Client: The target is a PqqD family protein from a Xanthomonadales bacterium, possibly just one domain of it: MYQINPKVLKTPVEDGKILLLEPKTGMYYELDETSCHIFQLLSQGETSESIVQKLVENYDVSNHQAEEDYQLFLQQLIEKNIVFEG

The starting design is a nanobody: QVQLVESGGGLVQAGGSLRLSCAASGRTSSVEVMGWFRQAQGKEREFVATIILSNGRTYYTNSVKGRFTISRDDATNTVYLQMNSLKPEDTAIYYCAAWNIVTLRVGKKGKSLNYWGQGTQVTVSS

Backbone model:
Amino acid sequence: MYQINPKVLKTPVEDGKILLLEPKTGMYYELDETSCHIFQLLSQGETSESIVQKLVENYDVSNHQAEEDYQLFLQQLIEKNIVFEG
Amino acid sequence: QVQLVESGGGLVQAGGSLRLSCAASGRTSSVEVMGWFRQAQGKEREFVATIILSNGRTYYTNSVKGRFTISRDDATNTVYLQMNSLKPEDTAIYYCAAWNIVTLRVGKKGKSLNYWGQGTQVTVSS
């Protein structure tokens, strides 16, 4: 299961986007609308399988493409200390 | 490609004030955020304050809220940290830093750039 790093600071910005600050590194990240949706699902405790299924249901993408895109995004979140496996 | 130079550190008694400056030079067009971190002896570097250059939005760590103010000079790429009501616990090396904002998108990797100054010592005596 993946969890949001509670030390990451979040600020809503325009158009449904979120600005994140990872305070250990000082890096800022901006989540676009789709990325915010995935981030919210992770914060709610959704599994990777469930998140991929919701991407397929809410967007015009194949299951294979949703899985690949999600895994790349998740890897970035882990590498940037925004989420962790817990 | 970006050089950051801090100044204004020193020794001050508890309750006193200092103002730190950070001048940015070089290829600053990619810099979107500037801010301050500090590292006390034997501890991890910690976030103090940031300012987003495009809109002036600021964020502070809880231990300095109400005492420290980050600001910038629009004309000179200089950021300041006004530190009031200083406590011995504020003793640290203070680092200026500058970043881009990395957009995280599904299906694409973002690129990050960050720059750090050499640091300036702040010592608050009791």

How does it sit?

Consultant: All structures and binding changes here are computed by a model that evaluates predicted interfaces; none is measured. Numbering runs sequentially along each chain, without an antibody scheme.

The binder's CDR3 pairs backbone to backbone with the target strand at Y28 and E30, then reaches the target's helices around S35, F73 and Q76. CDR1 and CDR2 meet target Y28, while framework residues rest near target L9, L21 and G26.

Client: What does G107I do to the binder?

Consultant: G107, in CDR3, only grazes target D69 and L72. Predicted affinity decreases sharply, and the model cannot place the mutant reliably. The loop may need glycine's flexibility or small size here.

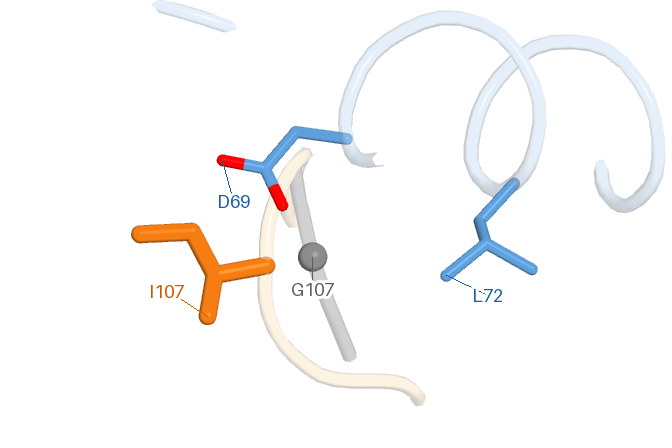
G107I near target D69 and L72, with the old side chain gray, the new one orange and target residues blue. Throughout, dashed lines are the polar contacts of just the one model drawn; the description keeps to bonds found in a majority of the models.

Client: And E32D+W99E+V106A+K108R?

Consultant: E32, in CDR1, has no lasting contact. In CDR3, W99 hydrogen-bonds to target G26's backbone and covers G26 and M27, V106 meets target T34, D69 and F73, and K108's backbone bonds to target Q76. The mutant ranks far lower, with no dependable pose. Lost nonpolar surface at 99 and 106 is one possible cause.

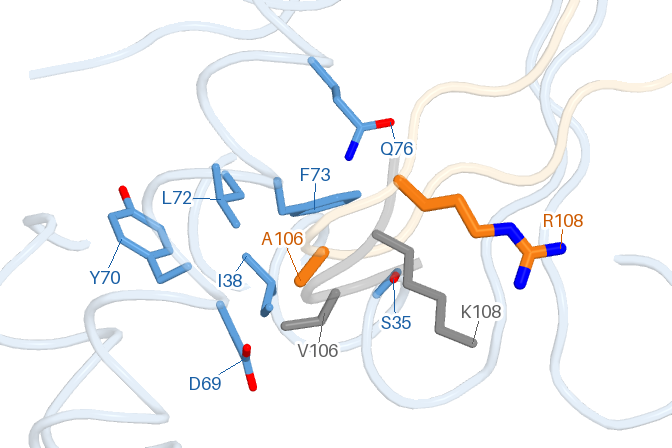
V106A and K108R beside target S35, I38, D69, F73 and Q76.

Client: What about T50A+R57Y+K108Q+K109P?

Consultant: In CDR2, T50 hydrogen-bonds to target Y28 and R57 leans on target T11. K108 and K109 both engage target Q76, and K109 also L72. This scores below the baseline, and its placement is uncertain. Alanine lacks threonine's hydroxyl and proline restricts the loop, but their effects cannot be separated.

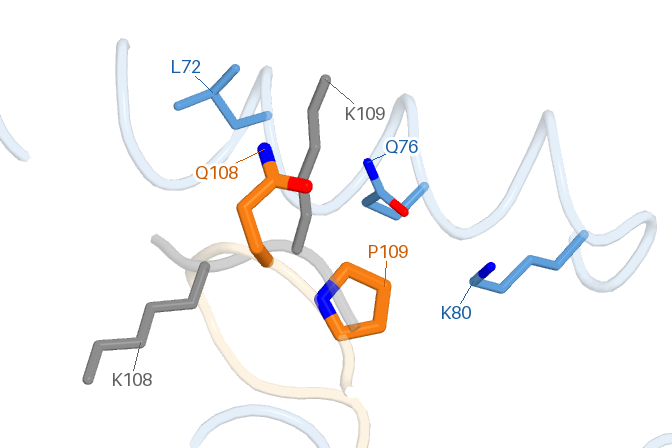
K109P and K108Q with target L72, Q76 and K80.

Client: Suppose we make R57S+I101V+V102G+L104I.

Consultant: Besides R57, this changes the CDR3 stretch along the target's strand. I101 touches target L19 and Y28 through E30, V102 rests on target Y29, and L104 lies among target Y29, L31 and K80.

The calculation disfavors it. Backbone pairing survives and I104 reaches additional target helix residues, but S57 loses T11, V101 loses L19 and G102 loses Y29. Thinner packing may outweigh the gains.

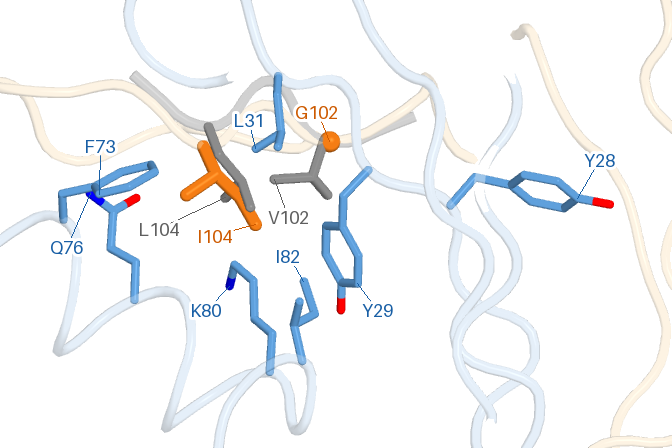
L104I and V102G near target Y28, Y29, L31, F73 and K80.

Client: And L104T alone?

Consultant: Along with its side-chain contacts, L104 makes backbone hydrogen bonds to target E30 and S35. The mutation is expected to reduce affinity greatly, and no convincing complex emerges. Threonine is probably too short and polar for this largely hydrophobic pocket.

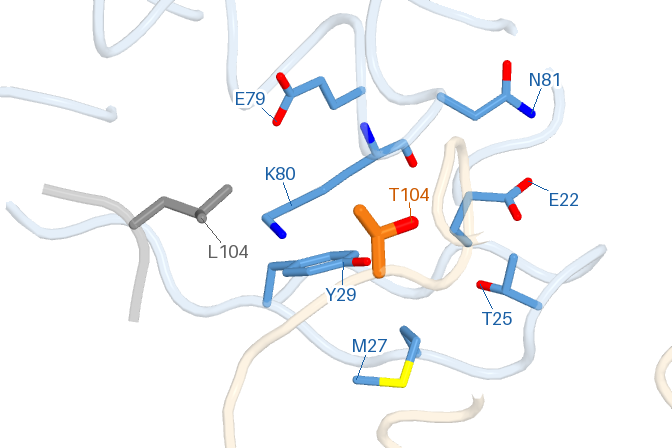
L104T laid onto the baseline's pose, with target M27, Y29, E79 and K80.

Client: How does W99Y fare?

Consultant: W99 is the ring lying over target G26 and M27. Predicted affinity increases greatly, so this mutant becomes the baseline. Tyrosine keeps the G26 hydrogen bond and the M27 contact, though it stops packing against G26, and binder V106 leaves target T34. The contacts do not explain the gain; perhaps the smaller ring fits more comfortably.

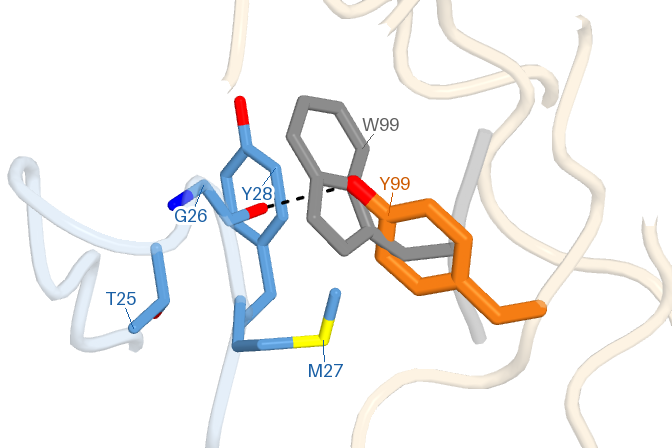
W99Y beside target T25, G26, M27 and Y28.

Client: With Y99 in place, what about I101T?

Consultant: I101 spans target L19, Y28, Y29 and E30. The mutant scores far below the baseline and has no settled pose. Threonine keeps the branched shape but is shorter and carries a hydroxyl, suggesting that this spot needs nonpolar bulk.

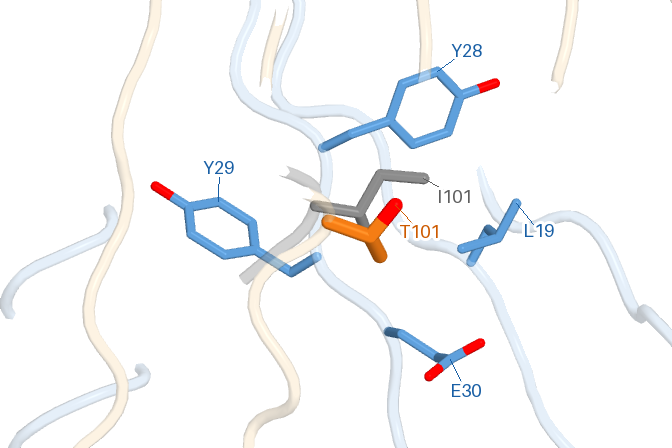
I101T with target L19, Y28, Y29 and E30.

Client: What happens with T50A+I52L+R57F+R105G?

Consultant: In this baseline, CDR2's T50 and I52 both contact target Y28, and R57 hydrogen-bonds to target T11. R105, in CDR3, skims target D32, S35, F73 and Q76.

It ranks lower. Both CDR2 hydrogen bonds disappear and the hold on Y28 loosens, which may account for the drop. G105 gains a backbone bond to target Q76, but binder G110 loses its own, and V106 leaves target F73.

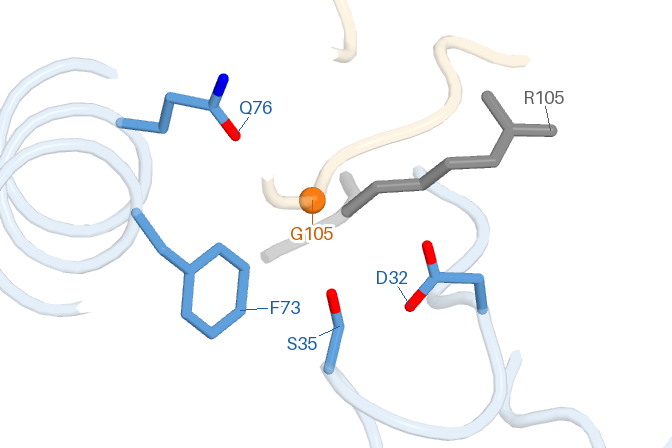
R105G near target D32, S35, F73 and Q76.

Client: And I52R+T103V+V106P+S112E?

Consultant: I52 rests on target Y28. In CDR3, T103 brushes target E30, S112 has no stable partner, and V106 sits against target I38, D69 and F73, its backbone bonded to S35.

The calculation favors this combination, which becomes the baseline. R52 reaches target L19 as well as Y28, and E112 forms a salt bridge with target K80. P106 gives up the S35 bond but keeps the packing, while V103 changes little. Binder L104 gains target F73, and G107 gains a backbone bond with target D69. Charge pairing and a stiffer loop could both help, though no mutation is isolated.

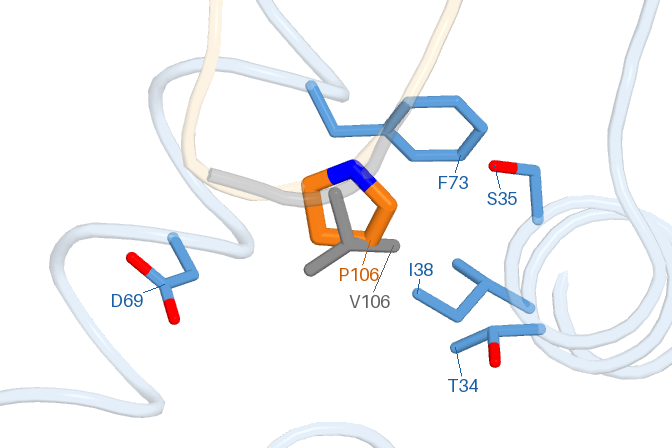
V106P with target T34, S35, I38, D69 and F73.

Client: From there, how about T50Q+R57H+Y59M+P106G?

Consultant: T50 bonds to target Y28, and R57 now only grazes target T11. Y59, also in CDR2, covers target L9, L21 and P23, while P106 lies against the target's helices. Predicted affinity decreases steeply, leaving no trustworthy pose. Losing both the aromatic ring and proline's rigidity could contribute.

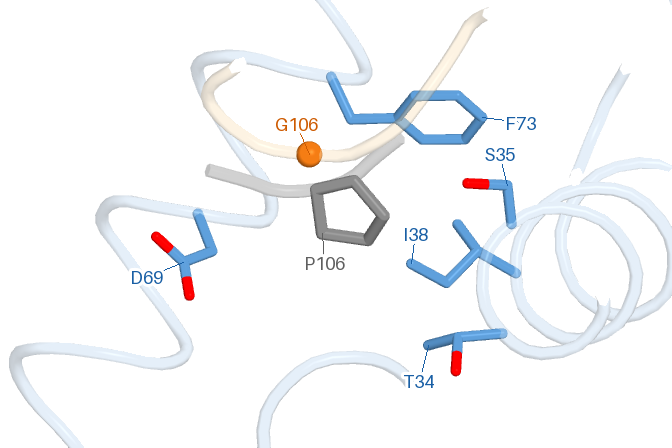
P106G beside target T34, S35, I38, D69 and F73.

Client: What does Y99V do?

Consultant: Y99 bonds to target G26's backbone and touches M27. The mutant is strongly disfavored by the calculation. Valine still meets M27 but cannot supply the hydrogen bond. Binder R52 also leaves target Y28, although L104 gains target K80. The position seems to need tyrosine's reach and polar tip.

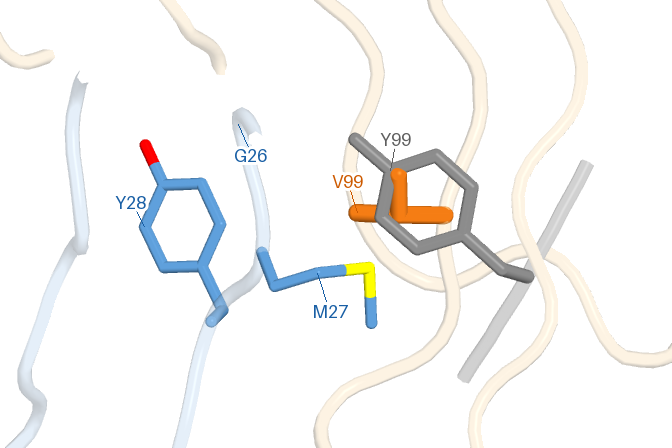
Y99V with target G26, M27 and Y28.

Client: And V103R+G107W+K108F+K109I?

Consultant: In CDR3, V103 lightly touches target E30, and K109 target L72 and Q76. The backbones of G107 and K108 bond to target D69 and Q76, respectively.

This scores below the baseline. R103 and R105 form salt bridges with target E30 and D32, W107 lies on target T34 and D69, and I109 meets Q76. However, both backbone bonds vanish, binder L104 and P106 lose target F73, and R105 approaches the like charge of target K17. The added bulk probably displaces the loop from the helices.

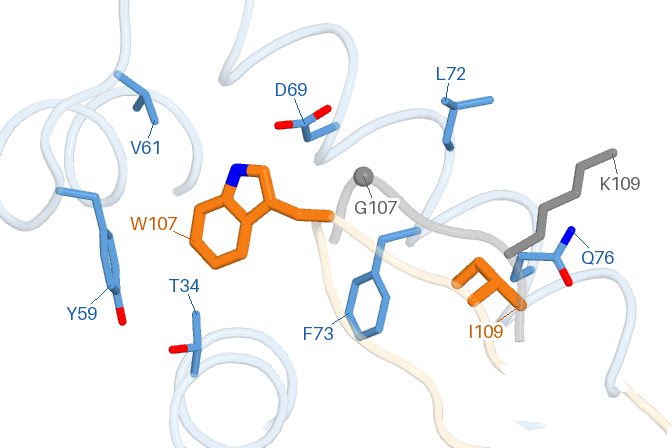
G107W and K109I near target T34, D69, L72, F73 and Q76.

Client: What about Y59S?

Consultant: Y59 covers the nonpolar patch of target L9, L21 and P23. The mutant ranks much lower. Serine finds a hydrogen bond to target Y28 but abandons that patch, so the ring's coverage appears to be worth more than the new bond.

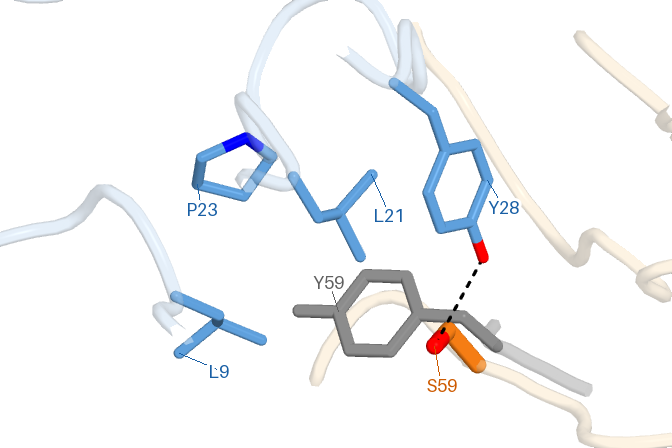
Y59S with target L9, L21, P23 and Y28.

Client: Suppose we make V33I+T50V+Y59T+L104R.

Consultant: V33, in CDR1, and T50 contact target Y28, Y59 covers its patch, and L104 now sits among target Y29, L31, F73 and Q76. A large reduction in affinity is expected, with the binding geometry unresolved. Charge in the leucine pocket and loss of the ring at 59 are both plausible causes.

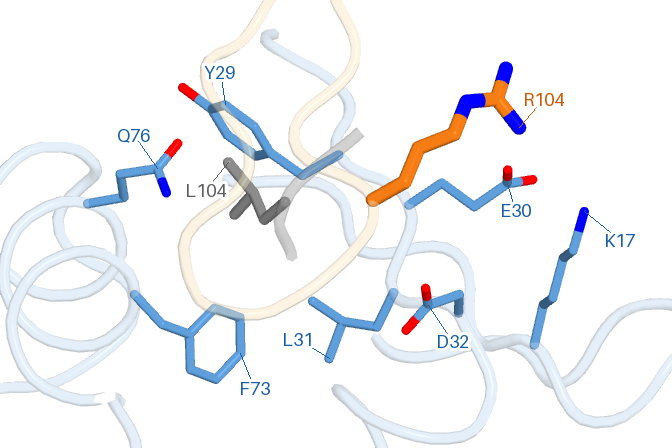
L104R superimposed on the baseline's pose, near target Y29, L31, D32 and F73.

Client: How does R52S+V102N+L104Y+R105Q compare?

Consultant: R52 lies on target L19 and Y28, V102 pairs with the target's strand, L104 fills its pocket, and R105 makes only glancing contacts. The mutant scores far below the baseline and cannot be docked with confidence. Tyrosine may crowd the pocket while serine and asparagine weaken packing, but the blame cannot be apportioned.

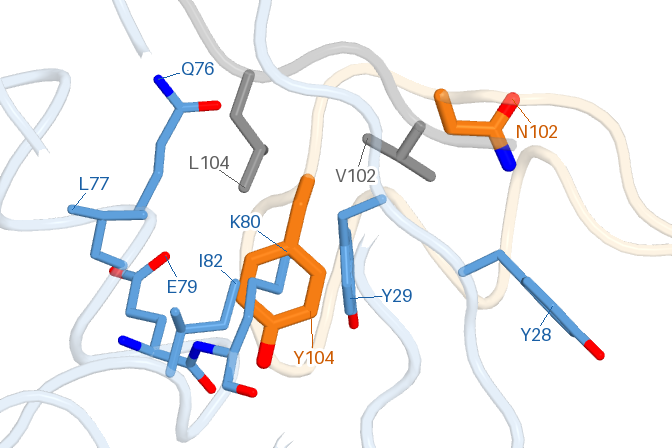
L104Y and V102N laid onto the baseline's pose, with target Y28, Y29, Q76 and K80.

Client: And L104H by itself?

Consultant: The leucine contacts target Y29, L31, F73 and Q76. Predicted affinity decreases markedly, without a reliable pose. Histidine is similar in size but flat and polar. Together with the threonine result, this suggests that the pocket prefers an aliphatic side chain.

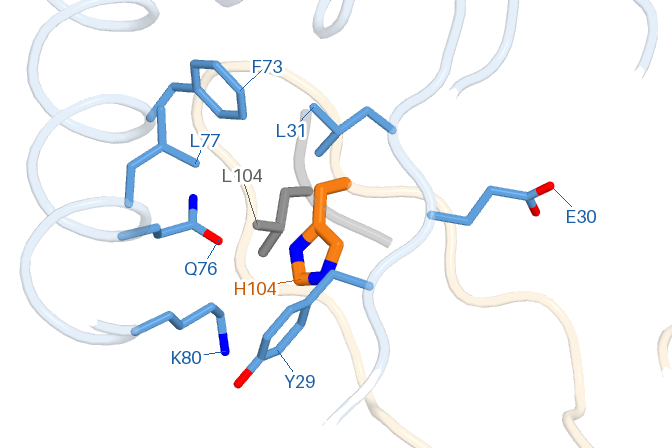
L104H among target Y29, L31, F73, Q76 and L77.

Client: What about V102I?

Consultant: V102 bonds through its backbone to target Y28 and E30, and its side chain rests on Y29. Predicted affinity is essentially unchanged, so the baseline keeps valine. Isoleucine makes the same contacts, and its extra carbon apparently adds nothing useful.

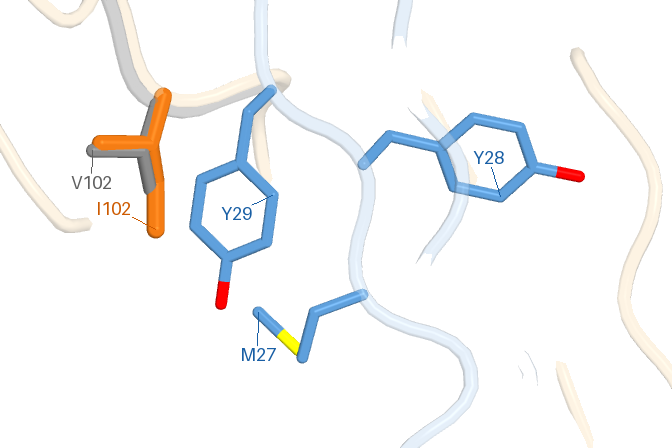
V102I beside target M27, Y28 and Y29.

Client: And T50S+Y59R+N100I+L104I?

Consultant: T50 bonds to target Y28, which CDR3's N100 only brushes. Y59 and L104 occupy their nonpolar sites. The calculation heavily disfavors this mutant and gives no firm placement. I104 still fitted its pocket in an earlier combination, so arginine on the nonpolar patch is a reasonable suspect, though unproven.

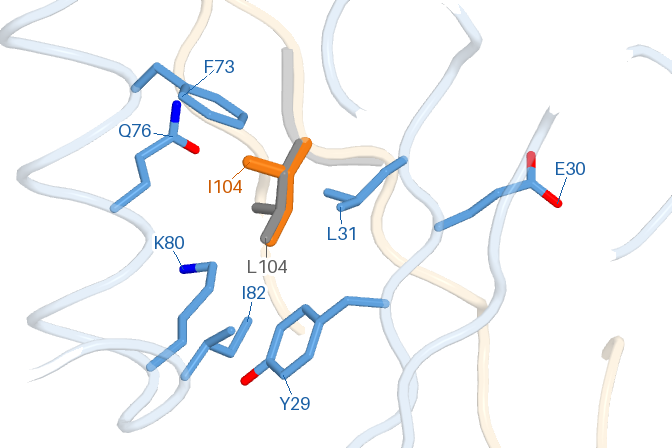
L104I with target Y29, L31, F73, Q76 and K80.

Client: What does Y99W do in this baseline?

Consultant: It restores the starting residue where Y99 engages target G26 and M27. The mutant ranks far lower. Tryptophan now lies on target Y28 instead, without the G26 bond, and binder R52 loses Y28. The larger ring may compete with R52 for room, although tyrosine was favored even before R52 arrived.

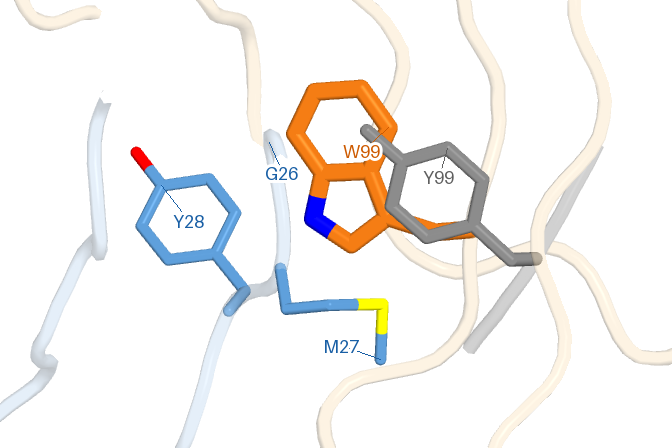
Y99W near target G26, M27 and Y28.

Client: Which design comes out best overall?

Consultant: The one carrying I52R+W99Y+T103V+V106P+S112E, which ranks far above the start and has a confidently predicted interface: QVQLVESGGGLVQAGGSLRLSCAASGRTSSVEVMGWFRQAQGKEREFVATIRLSNGRTYYTNSVKGRFTISRDDATNTVYLQMNSLKPEDTAIYYCAAYNIVVLRPGKKGKELNYWGQGTQVTVSS

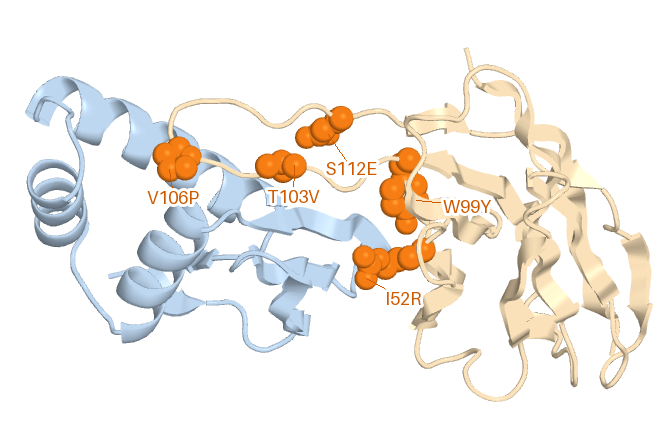
The whole final complex, with the target pale blue, the binder pale orange and side chains that differ from the start as orange spheres.

Client: So what does this target want from a binder?

Consultant: The predictions favor a CDR3 that pairs with the backbone of target Y28 and E30, anchored by nonpolar side chains: isoleucine at binder 101, valine or isoleucine at 102, and leucine at 104, between the target's strand and helices. They favor tyrosine at binder 99, bonding to target G26, and at 59, covering target L9, L21 and P23.

Against the helices, they favor glycine at binder 107 and intact backbone bonds to target D69 and Q76. Binder T50 and R52 on target Y28, P106 on target F73, and E112 opposite target K80 also belong to the preferred interface, though their support comes only from combinations.

The predictions argue against polar replacements at binder 101 or 104, bulk at 107, a small residue at 59, and valine or tryptophan at 99. In these models, new hydrogen bonds and salt bridges do not make up for losing the nonpolar core and the backbone contacts around it.